Tuning an antibody against a putative Bacillus quinol monooxygenase

The starting design is an antibody Fv, a heavy and a light variable domain, modelled against a putative quinol monooxygenase from Bacillus. The target sequence may be just one domain of that protein.

Target: MIIIHAIFQVDPAKKQSFLEEIQPLLHGSREESGNVSYDLYKDTEKENVYTMVEVWKDGEAVASHNTSEHFTSFVRACL

Starting design: VH: QVQLVESGGGVAQPGRSLRLSCAASGFNLNSYVIHWVRQAPGKGLEWVAGIMPIFSITYYTDSVKGRFTISRDNSRSTLYLDINSLRAEDTAVYYCARAELEGGHFATKLWGLGTLVTVSS VL: DIQVTQSPSSLSAFVGDRVTITCRASQGISSFLNWYQQKPGRAPKLLISSASSLERGVPSRFTASGSGTHFTLTISSLQPEDFATYYCQQNIFGFPPAFGGGTKVDIK

Folding the sequences together gives this model.
């Protein structure tokens, strides 16, 4: 079991569009057979900080996730 | 030609602040992931901070969180690293570097020559 | 976070020798590993991306392979210009980028 905390500090002016763009990533990741959970949390004290808390069965599940369409599409949207 | 040029390094006392600059030429700074990578004398490479375009997502290594701020001024084609509360362990050559997406992860193909920050009393 | 560790930390070799450098990741990273070369007083240079893809202009004596957690960089016939320090690196979105500790290759 692998637990990942991915922290995003987001430009305040882009916060709403970031939250909209990340929705396909959330939904697609939860559909992966190796995913146990995939949830985005907002920091209660730091206005523009979000944490993705991910739980995966193993490292192969993480590797598969990193090549998935929903992941690569989100990365491209950030570029 | 495509290049990155760092400046702003120098000698500073512990607890003081310093701004490093990274001037980009030949490309649009807001189309790439840009990193700061440092190297202490005689030591290995350490990634410090990065900024993504579009949403301006910033991220930092744990040892600099709350002290360092990466930022970008697109009108000046310049990336900044604001280093506050300087410590002796921040002494290093600081490189500005451009990463590119390679299939599903990033690789860094363009590097500056580095700027030296020395923290001493 | 995903750490990468290199071995050996240093080696000495003759021109013409075959050398192999190993990088291990703290968890599976597919083929998402890069190799860099750094000569003294110079910025690093990307040699290999995605575990095995040679960058443009990199001599064919450099080869690399690996997947998952175990990766290697091999120089089949060491040349005078290959004496440098080599770093592996993962740079996967969602994780802080991480470099290995480096492998210094010295002339014997």
């Amino acid at each position: 079991m692998i637990i990942i905390h991915a922290i995003f500090q987001v430009d305040p002016a882009k916060k709403q569009s970031f939250l909209e763009e990340i929705q396909p990533l959330l939904h697609g990741s939860r559909e992966e057979s190796g995913n146990v959970s995939y949830d985005l949390y907002k920091d209660t004290e730091k206005e523009n900080v979000y944490t993705m808390v991910e739980v995966w069965k193993d490292g192969e599940a993480v590797a598969s996730h990193n090549t998935s369409e929903h992941f690569t599409s989100f990365v491209r949207a950030c570029l | 030609q495509v290049q990155l040029v760092e400046s702003g390094g120098g000698v500073a006392q512990p607890g003081r602040s310093l701004r490093l600059s990274c001037a980009a030429s030949g490309f649009n700074l807001n189309s790439y992931v840009i990193h700061w990578v440092r190297q202490a004398p005689g030591k290995g490479l350490e990634w410090v901070a990065g900024i993504m375009p579009i949403f301006s997502i910033t991220y930092y290594t744990d040892s600099v969180k709350g002290r360092f701020t990466i930022s970008r001024d697109n009108s000046r084609s310049t990336l900044y690293l604001d280093i506050n509360s300087l410590r002796a362990e921040d002494t290093a050559v600081y490189y500005c570097a451009r990463a590119e997406l390679e299939g599903g992860h990033f690789a860094t193909k363009l590097w500056g020559l580095g700027t030296l920050v020395t923290v001493s009393s | 976070d995903i750490q990468v560790t290199q071995s050996p930390s240093s080696l000495s070799a003759f021109v013409g020798d075959r050398v192999t450098i190993t990088c291990r990741a703290s968890q599976g990273i597919s083929s998402f590993l890069n190799w860099y070369q750094q000569k003294p007083g110079r910025a690093p240079k990307l040699l290999i991306s995605s575990a095995s893809s040679l960058e443009r202009g990199v001599p064919s004596r450099f080869t690399a392979s690996g997947s998952g957690t175990h990766f290697t960089l091999t120089i089949s016939s060491l040349q005078p210009e290959d004496f440098a320090t080599y770093y592996c690196q993962q740079n996967i979105f969602g994780f802080p980028p991480a470099f290995g500790g480096g492998t210094k290759v010295d002339i014997k």

Antibody residues carry H: for the heavy chain or L: for the light, and target residues have no prefix. Numbering runs sequentially along each chain, with no antibody scheme applied. Every structure and binding effect here is a computed estimate that only experiments could confirm.

CDR-H2 lies along a target strand, where H:T58 and H:F55 form backbone hydrogen bonds with Q9 and the nearby loop residue D11. Its side chains reach F8, the helix carrying K14 and F18, and the chain end at C78 and L79. CDR-H3 covers V75 and L79. CDR-L3 meets I4, F8, F71, F74 and V75, while CDR-L1 touches I2, N66 and T67. Each variant makes one substitution in the baseline, the best design so far.

Q: H:L101, in CDR-H3, rests against V75 and L79. Does the H:L101F variant show enhanced predicted affinity over the starting design?

A: Yes, enhanced, and it becomes the baseline. The phenylalanine keeps V75 and trades L79 for T72, while H:P53 gains contact with C78. A broad, wholly nonpolar ring probably covers this helix face better than leucine does.

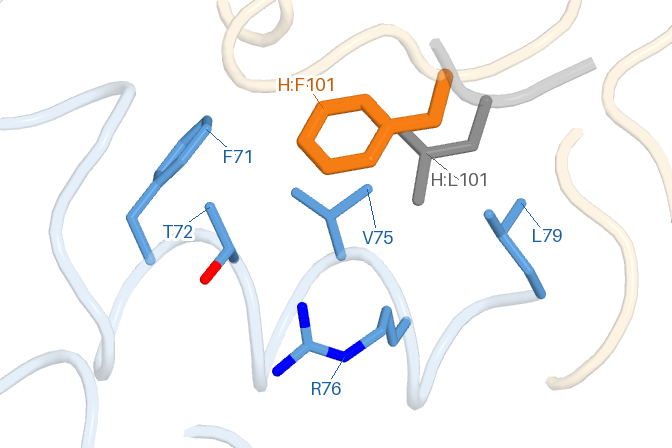
H:L101F beside F71, T72, V75, R76 and L79, with the old side chain in gray, the new one in orange and target residues in blue. In every panel, a dashed line is a polar contact in that particular model; the text counts only contacts that most of the models share.

Q: H:G104, also in CDR-H3, only grazes N66 and F71. Does the H:G104R variant hold on to the target more tightly in the model?

A: Seemingly not; its predicted grip stays similar, and the baseline stands. The arginine merely brushes N66 and T67. Elsewhere, L:I92 gains V62 and A63 and H:I57 gains F74, but CDR-H2 loses hydrogen bonds to K14 and D11 and a contact with C78. The gains and losses may roughly cancel.

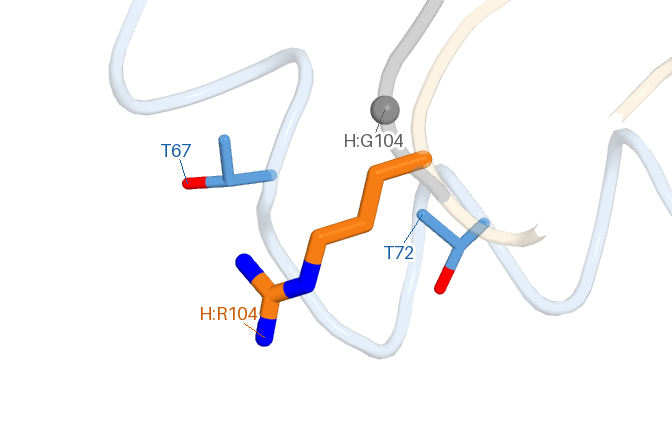
H:G104R near T67 and T72, with the old binder laid onto the new pose.

Q: H:F106, in CDR-H3, leans on V75. Is H:F106L expected to weaken or strengthen binding?

A: It weakens predicted binding and is dropped. The leucine makes no lasting contact with the target, and L:F93 loses F8 and F74. The ring likely supplies reach that leucine lacks, and it may also support the neighboring light-chain loop.

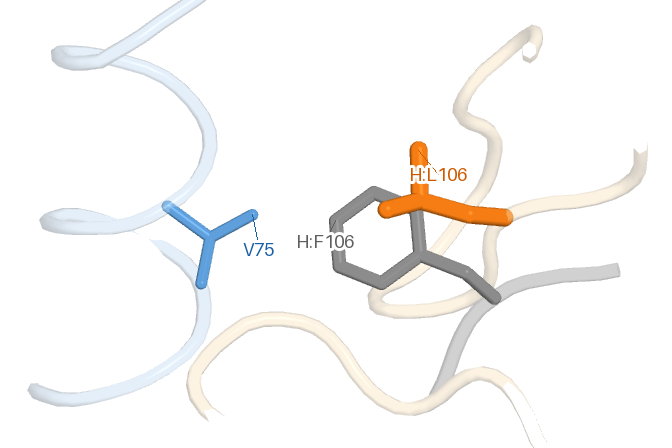
H:F106L near V75.

Q: H:I54, in CDR-H2, sits against C78 and L79 and makes backbone hydrogen bonds with K14 and C78. Could H:I54W give the binder a tighter predicted hold?

A: No, the modelled hold is looser, so isoleucine stays. Tryptophan preserves both hydrogen bonds and the C78 contact, but lies against K14 in place of L79. Exchanging a nonpolar leucine partner for a flexible, charged lysine is plausibly a poor trade.

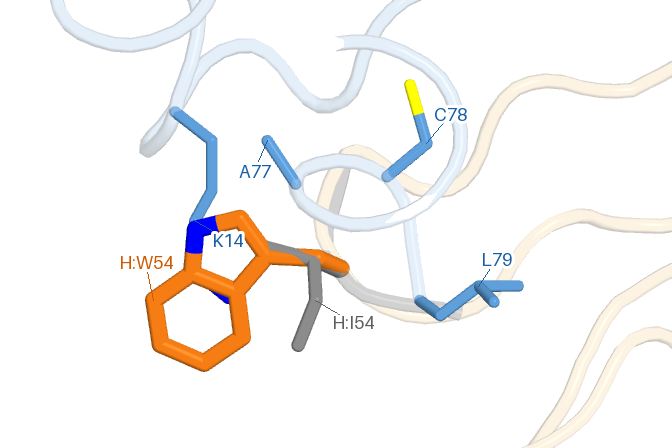
H:I54W among K14, A77, C78 and L79.

Q: H:S56, in CDR-H2, makes only glancing contact with Q9 and D11. Is the H:S56T variant predicted to be the better binder?

A: Yes, predicted better, and it is carried forward. Threonine settles against D11, and H:F55 next door picks up contact with K14. The added methyl group may fill a small gap, while branching close to the backbone may steady the loop.

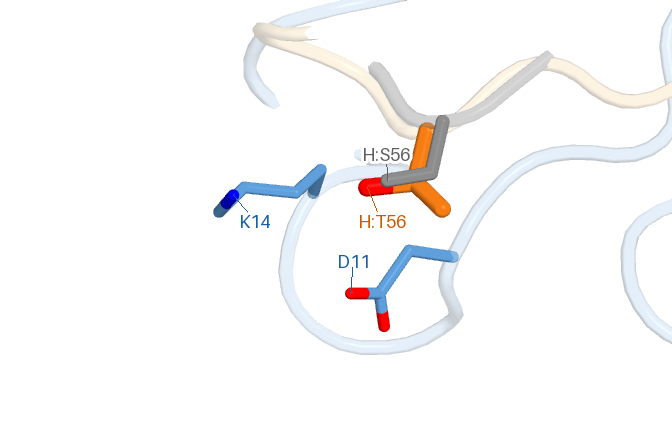
H:S56T beside D11 and K14.

Q: H:I57, in CDR-H2, nestles against the rings of F8 and F18. Does the H:I57R variant show enhanced computed affinity over the baseline?

A: No, it is greatly diminished, and the variant is discarded. Arginine leaves both rings for A6. H:T58 loses its backbone hydrogen bond with Q9, and H:F101 loses a contact it makes with R76 in the baseline. A long, charged side chain seems unable to reproduce isoleucine's fit in this greasy spot.

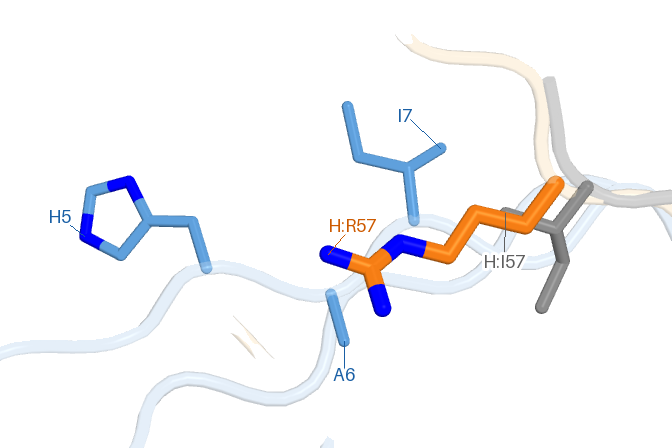
H:I57R near H5, A6 and I7 of the target, with the old binder laid onto the new pose.

Q: L:S30, in CDR-L1, just skims A63 on a target helix. Does the L:S30I variant hold on more tightly in the model?

A: Seemingly not; its predicted grip loosens, and serine is kept. Isoleucine does make firmer contact with A63, but L:F32 loses N66. The extra bulk may nudge the loop away from a more useful interaction.

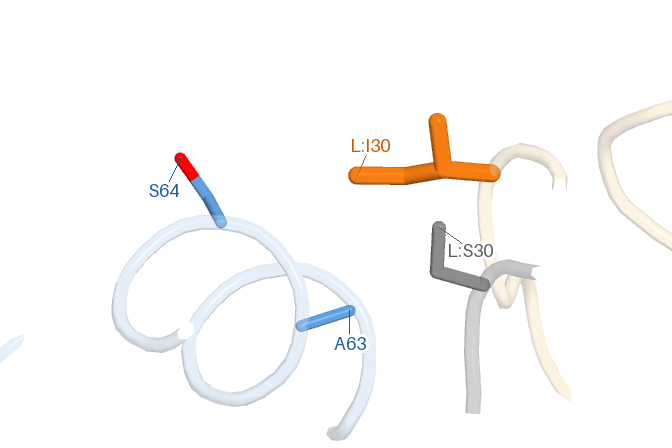
L:S30I beside A63 and S64.

Q: Back at H:I57, with its contacts to F8 and F18, is H:I57T expected to weaken or strengthen binding?

A: It sharply weakens predicted binding and is set aside. Threonine only brushes I7, F8 and Q9. Although L:F32 gains A63, H:M52 loses C78, and H:F55 loses both K14 and its hydrogen bond with D11. Threonine is branched like isoleucine, but probably too short and polar to seat the loop.

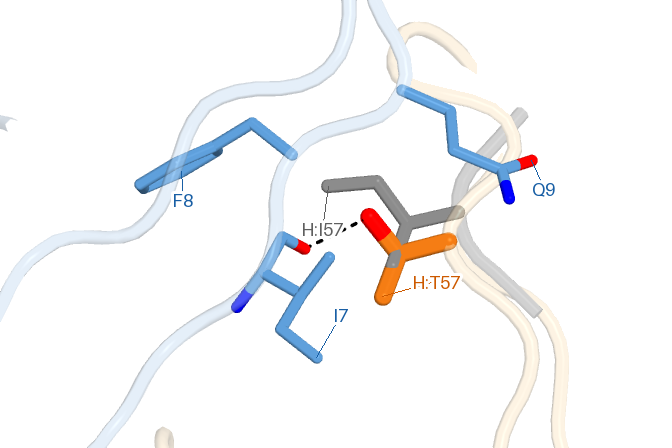
H:I57T near I7, F8 and Q9, with the old binder laid onto the new pose.

Q: L:G94, in CDR-L3, lightly touches the target strand from I4 to A6. Could L:G94P give the binder a tighter predicted hold?

A: Yes, the modelled hold is tighter, and this is the new baseline. Proline sits against A6, L:F93 gains a backbone hydrogen bond to N66, and L:F32 reaches A63. That comes despite L:F93 giving up F8 and F74, and H:F55 giving up K14. Proline likely stiffens a flexible loop while offering the strand a small nonpolar surface.

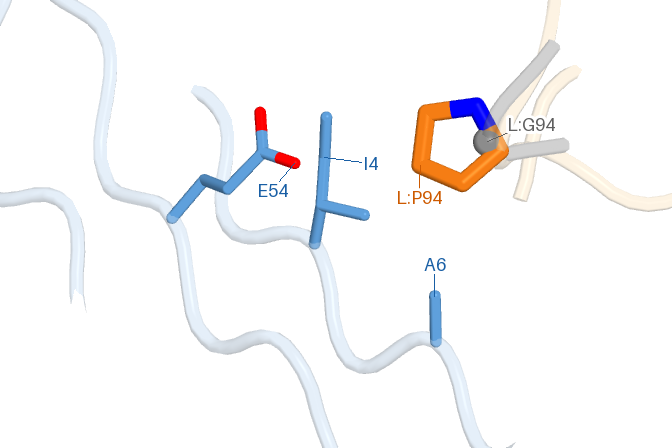
L:G94P beside I4, A6 and E54.

Q: H:H105, in CDR-H3, has no persistent partner on the target. Is the H:H105L variant predicted to be the better binder?

A: No, predicted comparable, so the baseline is unchanged. Leucine finds no partner either. L:P94 gains I4, while H:G104 loses the backbone hydrogen bond it makes to N66 in the baseline. A side chain that stays clear of the target presumably has little to contribute directly.

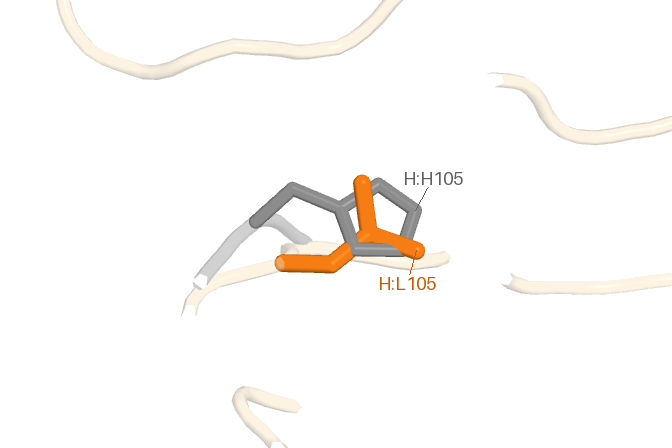
H:H105L, with no target residue close enough to be drawn.

Q: H:I57 still lies against F8 and F18. Does the H:I57W variant show enhanced predicted affinity over the baseline?

A: No, it is strongly diminished, and isoleucine remains. Tryptophan touches A6 and F8 but misses F18. CDR-H2 rearranges its contacts: H:T56 gains a backbone hydrogen bond with Q9 and H:F55 rests against K14, but the hydrogen bonds to K14 and D11 disappear, as does the H:P53 contact with C78. The large ring system probably cannot fit without displacing the loop.

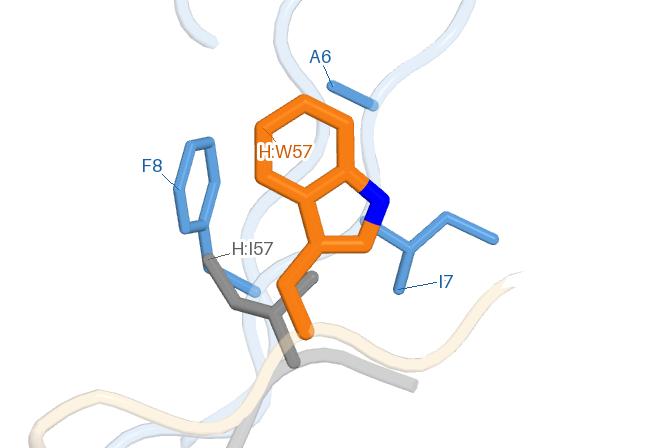
H:I57W near A6, I7 and F8, with the old binder laid onto the new pose.

Q: Valine is one carbon smaller than the isoleucine that spans F8 and F18. Does the H:I57V variant hold on more tightly in the model?

A: Seemingly not; its predicted grip loosens greatly, and it is not kept. Valine retains F8 but loses F18, and the backbone hydrogen bond between H:T58 and Q9 goes too. Arginine, threonine, tryptophan and valine all miss F18, which suggests that this site needs isoleucine's particular length and shape as well as its nonpolar character.

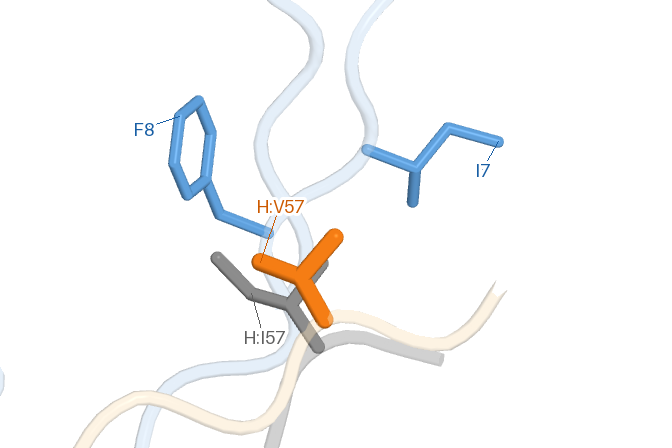
H:I57V near I7 and F8, with the old binder laid onto the new pose.

Q: H:T56 rests against D11. Is H:T56Q expected to weaken or strengthen binding?

A: It weakens predicted binding by a wide margin, so threonine stays. Glutamine still touches D11, and the changes appear farther away. H:F101 and H:F106 gain L79 and L:I92 gains N66, while H:F101 loses F71, L:Q27 loses I2 and H:G104 loses its hydrogen bond to N66. The local contacts do not explain so large a drop. Threonine's edge over both serine and glutamine may come from its compact, branched shape.

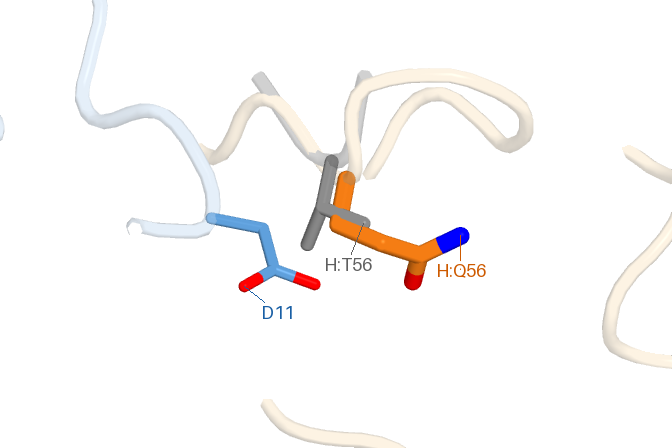
H:T56Q beside D11.

Q: H:F55, in CDR-H2, lies against S17, F18, E21 and C78, and its backbone bonds with that of D11. Could H:F55S give the binder a tighter predicted hold?

A: No, the modelled hold is far looser, and the variant is dropped. It has no reliably predicted position on the target, so its contacts cannot be read. The ring probably acts as an anchor between two helices, filling space that a small, polar serine would leave empty.

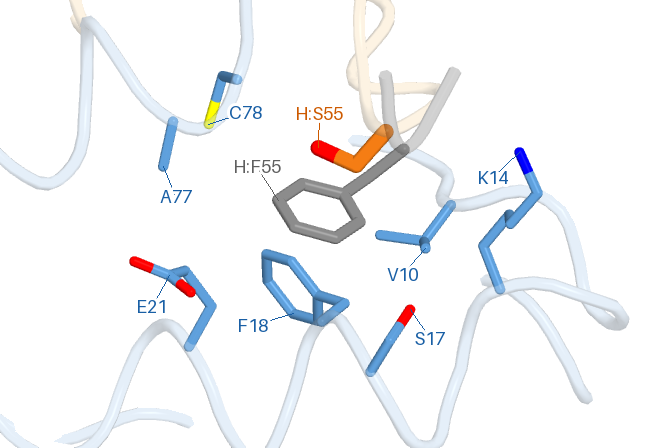
H:F55S near V10, K14, S17, F18, E21, A77 and C78, with the variant laid onto the earlier design's pose.

Q: In the baseline, H:F101 covers F71, T72, V75 and R76. Is the H:F101Y variant predicted to be the better binder?

A: No, predicted much worse, and phenylalanine is retained. Tyrosine keeps V75 and R76 but exchanges F71 and T72 for L79. L:I92 gains N66, while H:G104 loses its hydrogen bond to that residue. The added hydroxyl may be hard to accommodate, pushing the ring off the spot that phenylalanine fills.

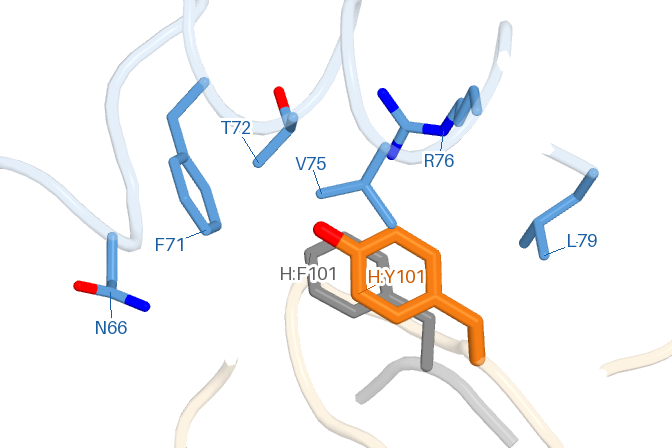
H:F101Y among N66, F71, T72, V75, R76 and L79.

Q: L:F95, in CDR-L3, sits against the strand residue I4. Does the L:F95I variant show enhanced computed affinity over the baseline?

A: No, comparable, and the baseline holds. Isoleucine keeps the I4 contact. H:F55 gains K14 and L:F93 gains V75, while L:Q27 loses I2. Either hydrophobic side chain seems able to cover I4.

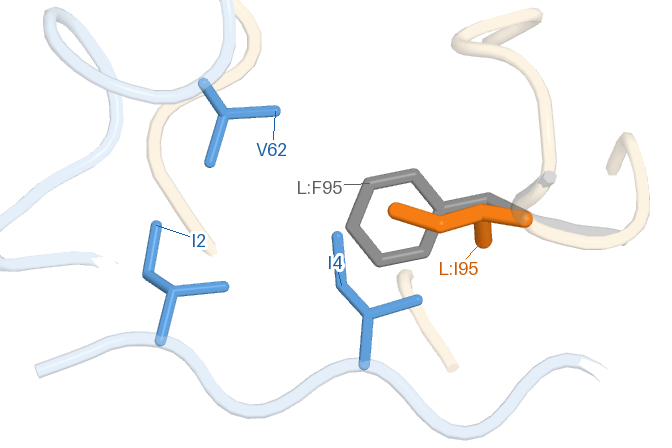
L:F95I near I2, I4 and V62.

The best design overall combines H:L101F, H:S56T and L:G94P. It is predicted to bind far better than the starting design, and its interface is modelled with confidence.

Final design: VH: QVQLVESGGGVAQPGRSLRLSCAASGFNLNSYVIHWVRQAPGKGLEWVAGIMPIFTITYYTDSVKGRFTISRDNSRSTLYLDINSLRAEDTAVYYCARAEFEGGHFATKLWGLGTLVTVSS VL: DIQVTQSPSSLSAFVGDRVTITCRASQGISSFLNWYQQKPGRAPKLLISSASSLERGVPSRFTASGSGTHFTLTISSLQPEDFATYYCQQNIFPFPPAFGGGTKVDIK

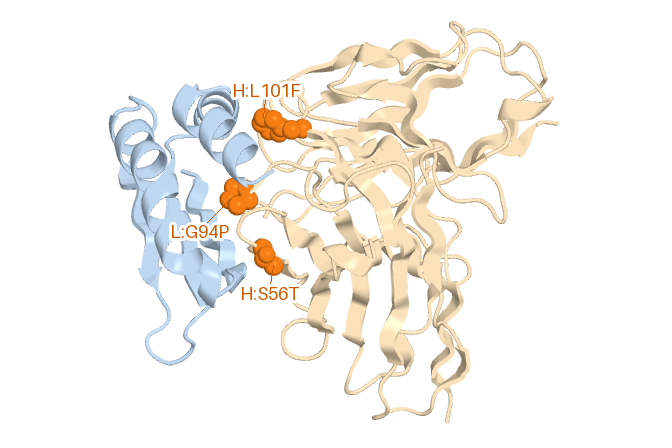
The whole final complex, with the target in pale blue, the binder in pale orange and the side chains that differ from the start as orange spheres.

For this target, the predictions favor closely fitted nonpolar side chains, backed by hydrogen bonds from the binder's backbone to Q9, D11, K14, N66 and C78. In CDR-H2 that means phenylalanine at H:55 between F18 and C78, isoleucine at H:57 across F8 and F18, isoleucine at H:54 against C78 and L79, and a compact threonine at H:56 beside D11. CDR-H3 does best with phenylalanines at H:101 and H:106 over the helix bearing V75. On the light chain, the predictions favor proline at L:94 against A6 and accept phenylalanine or isoleucine at L:95 against I4. The substitutions tried at H:104 and H:105 make little predicted difference.

The predictions argue against shrinking the rings at H:55 or H:106, adding a hydroxyl at H:101, lengthening H:56, or adding bulk at H:54 or L:30. They also argue against replacing H:I57, where losing even a single carbon carries a large predicted cost.